Engineer: The target is an ArnR1-like winged helix-turn-helix domain-containing protein from the TACK group: MKKIQRRDKMKIYGDLLLVLQSEAGKEKIAITKIISKSNVPFIRLKKYITDLAELGLIEDATSLKLTEKGKLYLDQYETVLAFMKSMGVSYK

The starting minibinder is: SVEGNRALRRLVRESRRLRRSRRFWPRLFGQFQLDQIRELRRLARRGDLDGLRDLLERLEYNVEGITDDREIEVRPIRSLIEVVRSAVAAQ

Backbone model:
Amino acid sequence: MKKIQRRDKMKIYGDLLLVLQSEAGKEKIAITKIISKSNVPFIRLKKYITDLAELGLIEDATSLKLTEKGKLYLDQYETVLAFMKSMGVSYK
Amino acid sequence: SVEGNRALRRLVRESRRLRRSRRFWPRLFGQFQLDQIRELRRLARRGDLDGLRDLLERLEYNVEGITDDREIEVRPIRSLIEVVRSAVAAQ
């Protein structure tokens, strides 16, 4: 059994948007840091970034800047995480 | 050794070329590969077997479940995996 746990897409998108927001405003994209913090391997990262752009959660696959829709998604995602934690329920 | 590995030298040259690409994702991949190679060299020099095994697991996860190796990232990552496996075996 591998150490790496698989997440559903809602969690992957939320975790990835969190990392992209934390890296906002930096001059250079630190791709290795994004991979490390999000626990999304490089090949899959390309796919998920494209998904986020198609869903309108980021402006495009090269700027990686959150849209207002992306910020709203992230805000709701963080609320869900806090709720699950307050109930003692693990969210995978 | 890791320093004398011909496959690794080839990967470095290829990754440097990609890092200069005008295309966004090839450029990021070139940088990603160079970062992994730098980590491999650091771990090998220190004799850090646990670190080498962790690096190997992360790289193997990158290609897990991929059956089509025509993606431009797959072959270079698999080549790097073999170099890391050799480094683990040499410890």
């Amino acid at each position: 059994m591998k150490k790496i746990q698989r997440r559903d897409k809602m969690k992957i998108y939320g975790d990835l948007l969190l990392v992209l927001q934390s890296e906002a405003g930096k001059e250079k994209i630190a791709i290795t840091k994004i991979i490390s913090k999000s626990n999304v391997p490089f090949i899959r990262l390309k796919k998920y970034i494209t998904d986020l752009a198609e869903l309108g959660l980021i402006e495009d696959a090269t700027s990686l800047k959150l849209t207002e829709k992306g910020k709203l998604y992230l805000d709701q995602y963080e609320t869900v995480l806090a709720f699950m934690k307050s109930m003692g329920v693990s969210y995978k | 050794s890791v320093e004398g590995n011909r496959a690794l030298r080839r990967l470095v040259r290829e990754s440097r070329r990609l890092r200069r690409s005008r295309r966004f994702w090839p450029r990021l991949f070139g940088q990603f590969q160079l970062d992994q190679i730098r980590e491999l060299r650091r771990l090998a020099r220190r004799g850090d077997l646990d670190g080498l095994r962790d690096l190997l697991e992360r790289l193997e996860y990158n290609v897990e479940g991929i059956t089509d190796d025509r993606e431009i990232e797959v072959r270079p990552i698999r080549s790097l995996i073999e170099v890391v496996r050799s480094a683990v075996a040499a410890q």

Analyst: All structures and binding outcomes here are predictions from modeled complexes, not measurements.

Engineer: Do V63Y, E64D, I66L and E73M together improve or worsen predicted binding?

Analyst: They worsen it greatly, leaving no reliable modeled pose. In the starting binder, Val63, Ile66 and Glu73 lie against target Ile43, while Glu64 and Glu73 form salt bridges with target Arg6 and Lys46. Disturbing both packing and charge pairing may be too much, but no single substitution can be blamed.

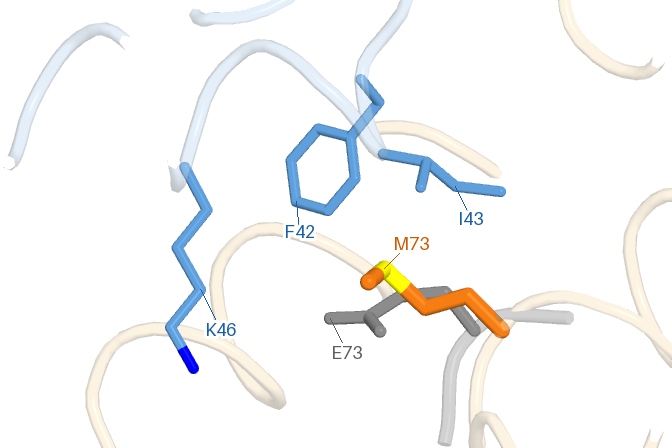
E73M near target Phe42, Ile43 and Lys46, with the old side chain gray, the new one orange and target residues blue. Here and below, any dashes link polar atoms that lie close in one sampled model; the text goes by what most predictions agree on, which may be fewer bonds.

Engineer: Which is predicted to bind more tightly, the L28Q variant or the starting design?

Analyst: The variant, which becomes the baseline. In binder helix 2, glutamine packs against target Ile31 and Phe42 as leucine did. Binder Phe24 and Trp25 now reach Ile31, and Glu64 gains a salt bridge with target Arg44, although some hydrogen bonds disappear. The benefit may come from this resettling of neighbors.

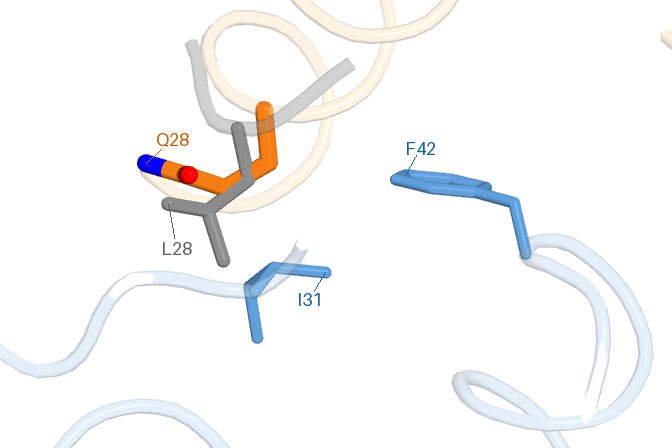
L28Q beside target Ile31 and Phe42.

Engineer: Would Q28E, F29D, F32Y and Y61Q make the binder stick better?

Analyst: No, predicted binding is far worse, with no dependable pose. Binder positions 28, 29 and 32 surround target Phe42, where burying new negative charges would probably be costly. Helix 3 also gives up the Tyr61 ring that rested on target Ile4, Arg6, Pro41 and Arg44.

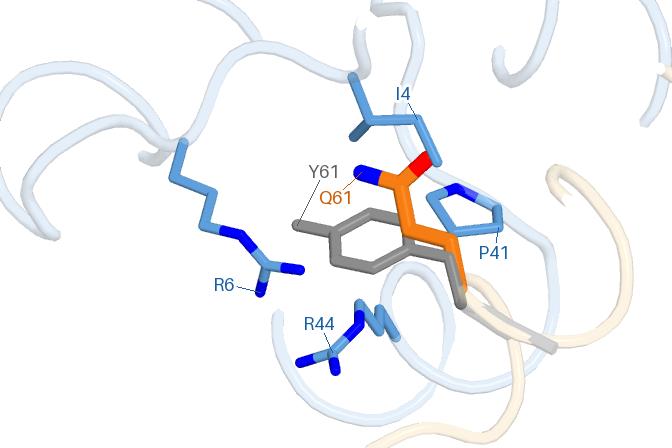
Y61Q, laid onto the earlier design's pose, with target Ile4, Arg6, Pro41 and Arg44.

Engineer: Summarize the binding consequence of F24T.

Analyst: Sharply reduced binding is predicted. Phe24, in binder helix 2, packs against target Ile31 and Thr62, whereas threonine makes no lasting contact. It is probably too short to bridge the gap. Binder Trp25 also loses its hydrogen bond to the backbone of target Ala61.

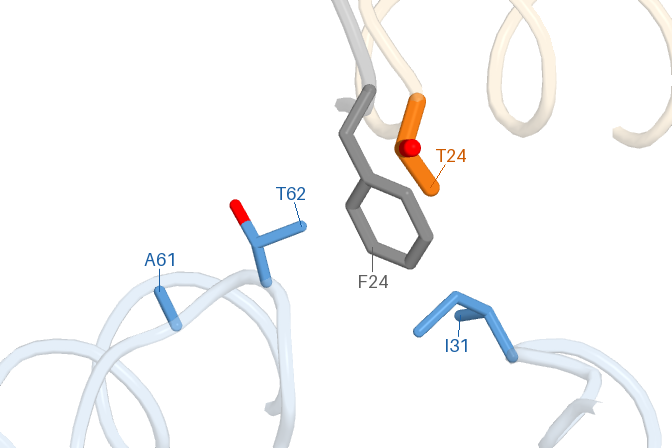
F24T with target Ile31, Ala61 and Thr62.

Engineer: Does E57D help or hurt?

Analyst: It hurts predicted binding badly. Glu57, in binder helix 3, only grazes target Lys2 and Ile4, and aspartate only grazes Met1. Binder Trp25, Tyr61 and Asn62 lose hydrogen bonds to the target backbone, but the local contacts don't explain why a slightly shorter side chain has such an effect.

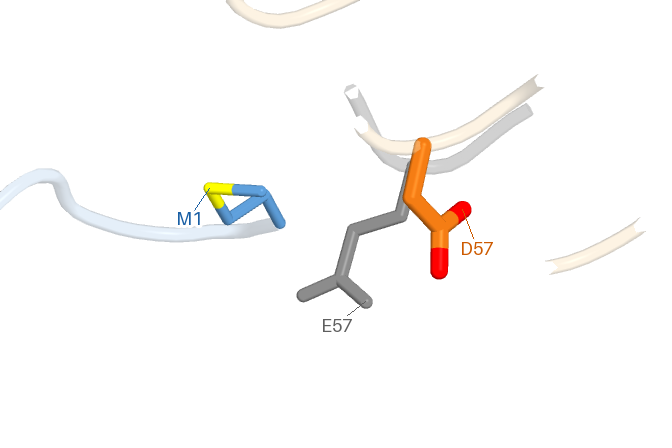
E57D near target Met1, with the old binder laid onto the new pose.

Engineer: Compare W25L with the baseline: which binds more tightly?

Analyst: The baseline, by a wide predicted margin. Trp25, in binder helix 2, spans target Ile31, Phe42, Lys46 and Ile49 and hydrogen-bonds to the Ala61 backbone. Leucine retains only the Lys46 contact. It lacks both the broad ring and its NH donor, so hydrophobicity alone seems insufficient here.

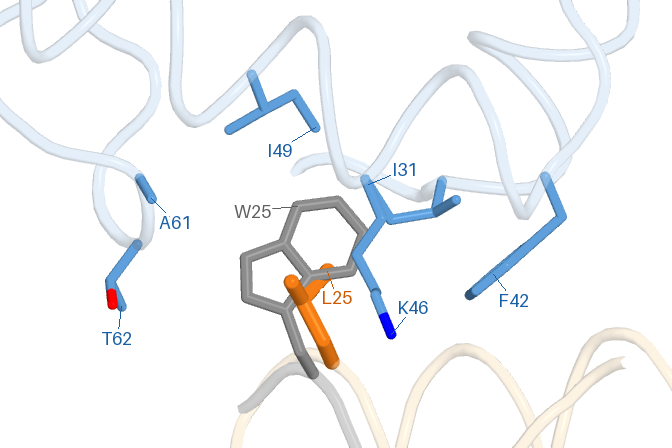
W25L with target Ile31, Phe42, Lys46, Ile49, Ala61 and Thr62.

Engineer: Does D35Y give the binder a better grip?

Analyst: No, predicted binding stays roughly where it was. Asp35, in binder helix 2, hardly reaches target Thr32. Tyrosine packs against it, as binder Phe32 now does too, but the extra contact brings no clear benefit. The baseline keeps aspartate.

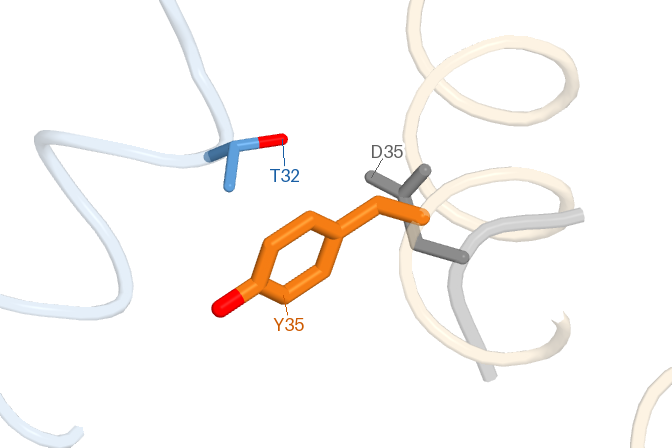
D35Y beside target Thr32.

Engineer: What is the consequence of E64D by itself?

Analyst: Essentially unaltered binding is predicted, so Glu64 stays. In this binder loop, the shorter aspartate loses the salt bridges to target Arg6 and Arg44 but preserves the backbone hydrogen bond to Arg44. Those charge pairs appear dispensable, perhaps because water competes well for them.

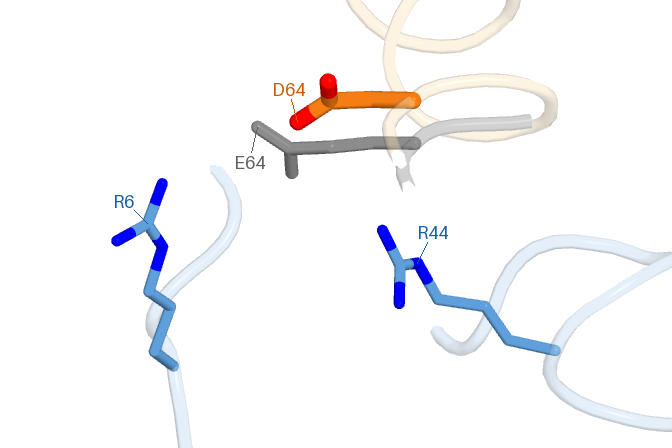
E64D with target Arg6 and Arg44.

Engineer: Do F32M, N62L, I66V and E71Y improve or worsen things?

Analyst: They worsen predicted binding severely, and no convincing pose emerges. The binder loses the Phe32 ring against target Phe42, the Asn62 amide that bonds to the Ile43 backbone, and the Glu71 charge paired with Lys46. Valine also offers Ile43 less surface than binder Ile66 did. Any of these could contribute.

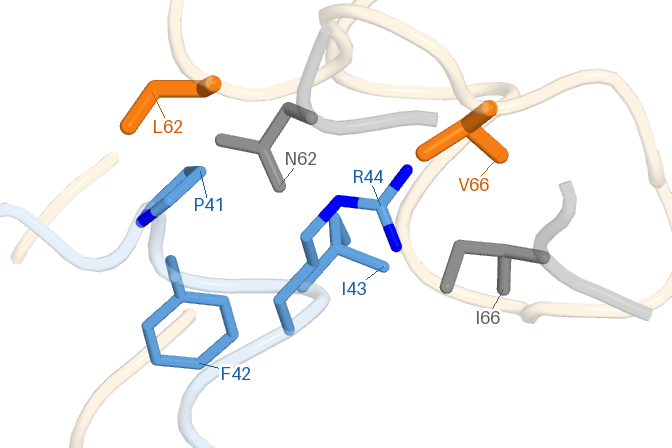
N62L and I66V with target Pro41, Phe42, Ile43 and Arg44.

Engineer: Between N62W and the baseline, which binds more tightly?

Analyst: The baseline is predicted to, by far. Asn62, in binder helix 3, fits against target Pro41 and Ile43 and hydrogen-bonds to the Ile43 backbone. Tryptophan keeps only the Pro41 contact, and neighboring binder Tyr61 loses its backbone bond to target Arg44. A bulky ring seems a poor replacement for a small amide beside the target's backbone.

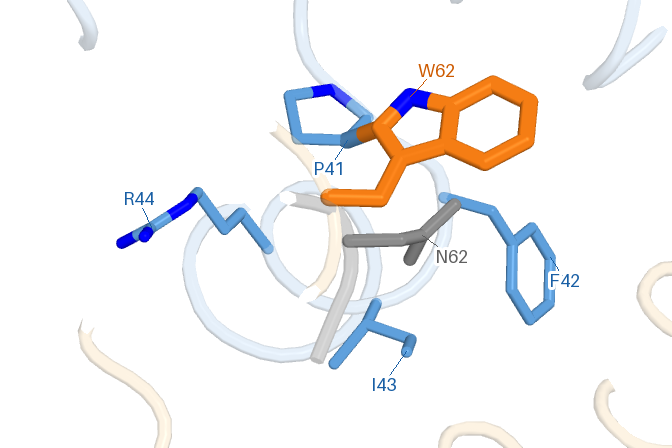
N62W with target Pro41, Phe42, Ile43 and Arg44.

Engineer: Would F24Y make it stick better?

Analyst: No, predicted binding is about the same, and Phe24 is retained. Tyrosine at this binder position still packs against target Thr62, though no longer Ile31. Set beside the threonine result, this suggests that a ring able to reach Thr62 matters, while an added hydroxyl is tolerated.

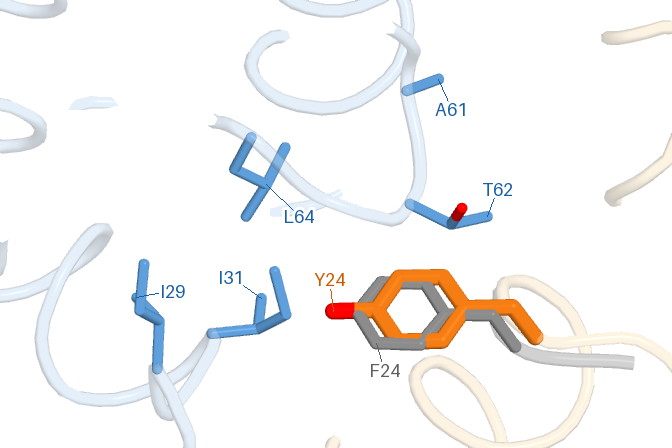
F24Y with target Ile29, Ile31, Ala61, Thr62 and Leu64.

Engineer: Summarize the effect of D35N, N62D, I66V and D69M.

Analyst: Much weaker binding is expected, with no trustworthy pose. Aspartate at binder position 62 cannot donate a hydrogen bond to the target backbone as asparagine can. In the binder loop, Val66 is a smaller partner for target Ile43, and Met69 cannot form the salt bridge with Lys46. Their separate effects are unknown.

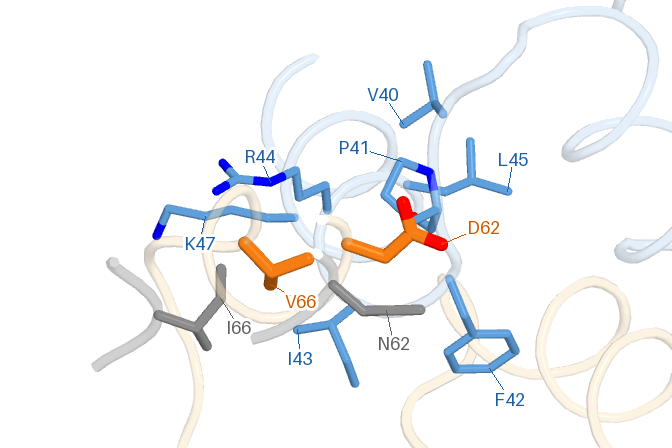
N62D and I66V, laid onto the earlier design's pose, with target Val40 through Leu45 and Lys47.

Engineer: Are F32H, R58K, E64P and D69A an improvement or a setback?

Analyst: A large predicted setback, without a credible pose. Histidine puts a more polar ring against target Phe42, proline may distort the binder loop that bonds to target Arg44, and alanine removes the charge facing Lys46. Binder Arg58 only brushed target Ile4, but its share cannot be separated out.

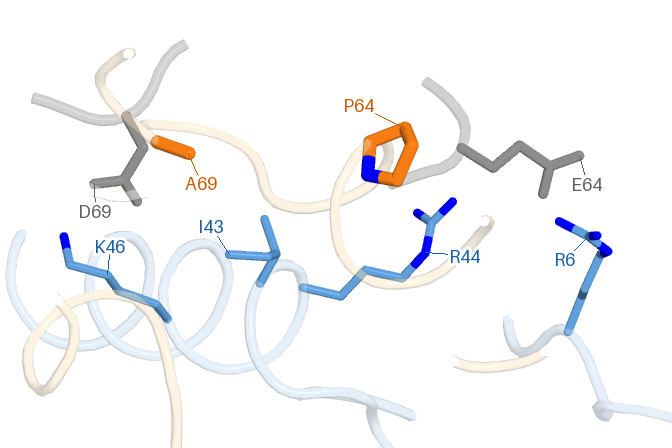
E64P and D69A, laid onto the earlier design's pose, with target Arg6, Ile43, Arg44 and Lys46.

Engineer: Compare a variant carrying W25N, F32Y, D35Q and D69W with the baseline.

Analyst: The baseline is predicted to bind far more tightly, and the variant finds no reliable pose. Losing binder Trp25 from the target's hydrophobic patch is a likely cause, given the leucine result. However, the binder's contacts with target Phe42 and Lys46 are also exposed to the changes at 32 and 69.

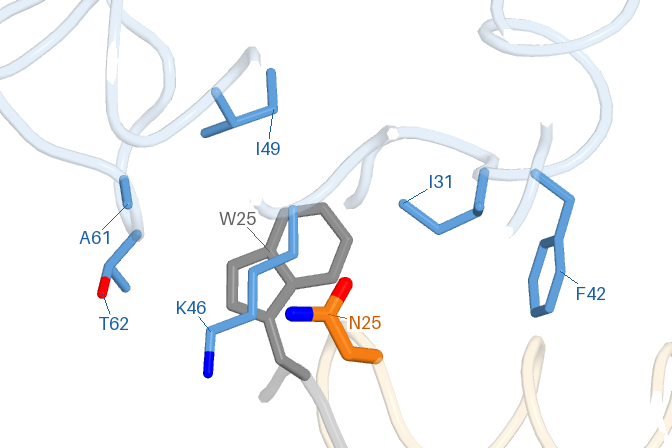
W25N with target Ile31, Phe42, Lys46, Ile49, Ala61 and Thr62.

Engineer: Does S79R make the binder hold on better?

Analyst: Yes, predicted binding improves, and this becomes the baseline. Neither serine nor arginine at this spot in binder helix 4 steadily touches the target, so the effect is presumably indirect. Binder Gln28 and Asn62 gain hydrogen bonds to the backbones of target Ile31 and Phe42, while binder Asp69 leaves Lys46.

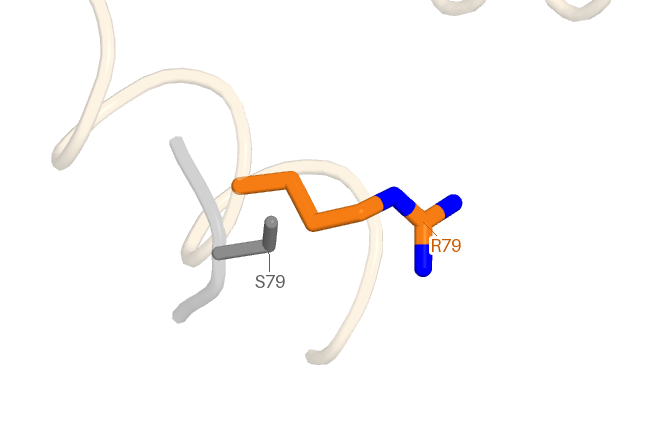
S79R, with no target residue close enough to be drawn.

Engineer: What is the consequence of Q28L, Y61R, N62Q and E71M?

Analyst: Enhanced binding is predicted, and all four enter the baseline. The restored binder Leu28 gives up a hydrogen bond but packs against target Ile29 as well as Ile31 and Phe42. Met71 trades a salt bridge with target Lys46 for packing on Ile43. Gln62 keeps an amide bonded to the Phe42 backbone, while Arg61 makes only glancing contact. Broader hydrophobic packing may explain the gain, but no substitution can claim it alone.

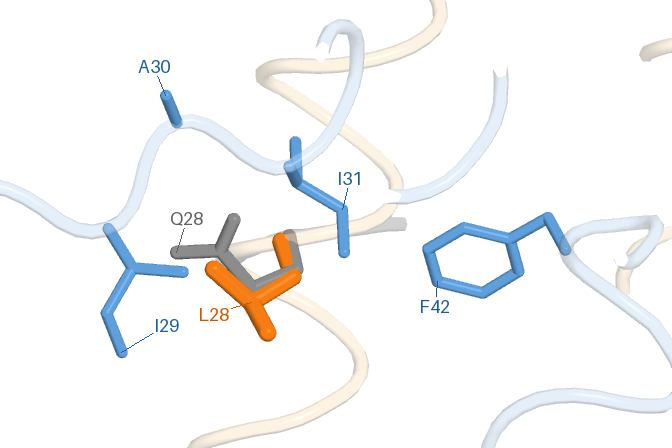
Q28L with target Ile29, Ala30, Ile31 and Phe42.

Engineer: Do F29M, F32I, Q62L and M71L improve or worsen binding?

Analyst: They worsen it greatly in the prediction, leaving the pose unresolved. Both binder phenylalanine rings against target Phe42 are gone, as is the amide bonded to its backbone, and leucine has less reach toward Ile43 than methionine. All the replacements are hydrophobic, so shape and hydrogen bonding probably matter too.

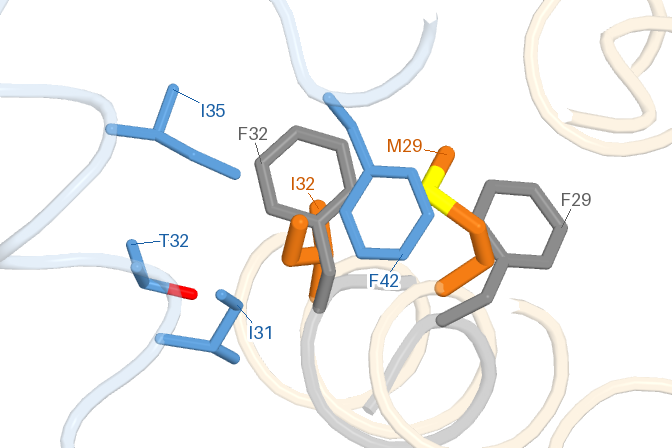
F32I and F29M, laid onto the earlier design's pose, with target Ile31, Thr32, Ile35 and Phe42.

Engineer: Which binds more tightly, P26D or the baseline?

Analyst: Neither; they look equivalent in the prediction, and Pro26 stays. Although it follows Trp25 in binder helix 2, this position makes no sustained target contact with either side chain, which probably explains the tolerance.

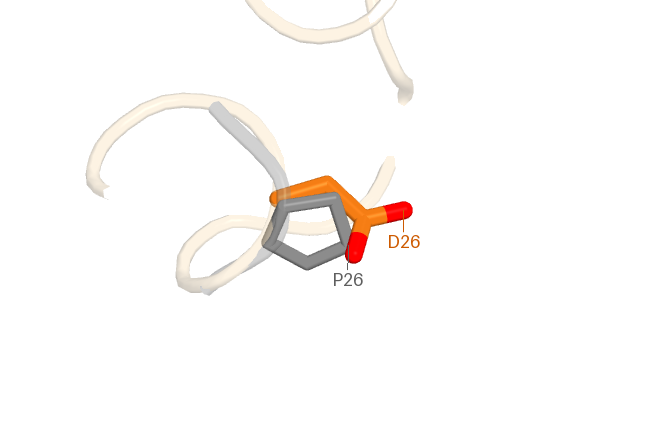
P26D, with no target residue close enough to be drawn.

Engineer: Would L28Q, F29Y, E64Q and I77L make it stick better?

Analyst: No, predicted binding is much worse. Binder Gln28 keeps target Ile31 but loses Ile29 and Phe42. Tyr29 and Leu77 preserve contacts with target Phe42 and Ile43, and Gln64 gains a backbone bond to Arg44. Thinner packing may be responsible, but L28Q alone was favorable earlier, so its effect may depend on its neighbors, or the other substitutions may be at fault.

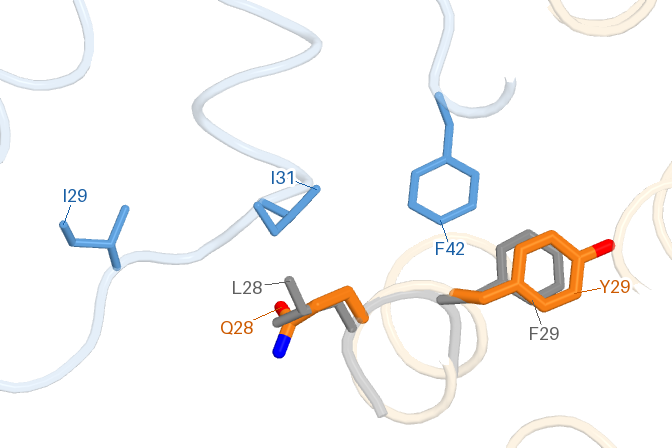
L28Q and F29Y with target Ile29, Ile31 and Phe42.

Engineer: Which design is best overall?

Analyst: The one carrying Y61R, N62Q, E71M and S79R, with Leu28 back as it began. It has a confidently modeled interface and is predicted to bind far better than the starting design: SVEGNRALRRLVRESRRLRRSRRFWPRLFGQFQLDQIRELRRLARRGDLDGLRDLLERLERQVEGITDDRMIEVRPIRRLIEVVRSAVAAQ

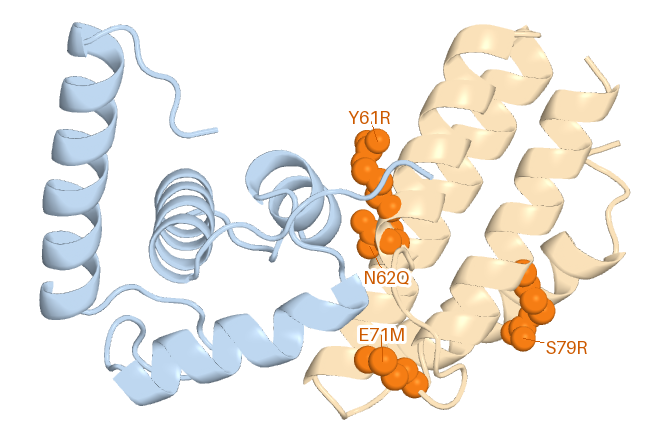
The final complex, with the target pale blue, the binder pale orange and side chains that differ from the start as orange spheres.

Engineer: What does this target want from a binder?

Analyst: The predictions favor hydrophobic coverage around target Phe42 and Ile43. Binder helix 2 supplies an aromatic ring at 24 for target Thr62, tryptophan at 25 for Leu45, Lys46 and Ile49, and phenylalanines at 29 and 32 for Phe42. Position 28 covers target Ile31 with leucine or glutamine, depending on context. Binder Ile66, Met71 and Ile77 cover target Ile43, and an amide at binder position 62 bonds to the nearby backbone.

Salt bridges from binder position 64 look optional, and positions 26 and 35 tolerate the replacements tried. The predictions argue against shrinking 24 or 25, putting a bulky ring at 62, or replacing several Phe42 partners at once. They also favor keeping Glu57 and Arg79, which matter despite little or no direct contact with the target.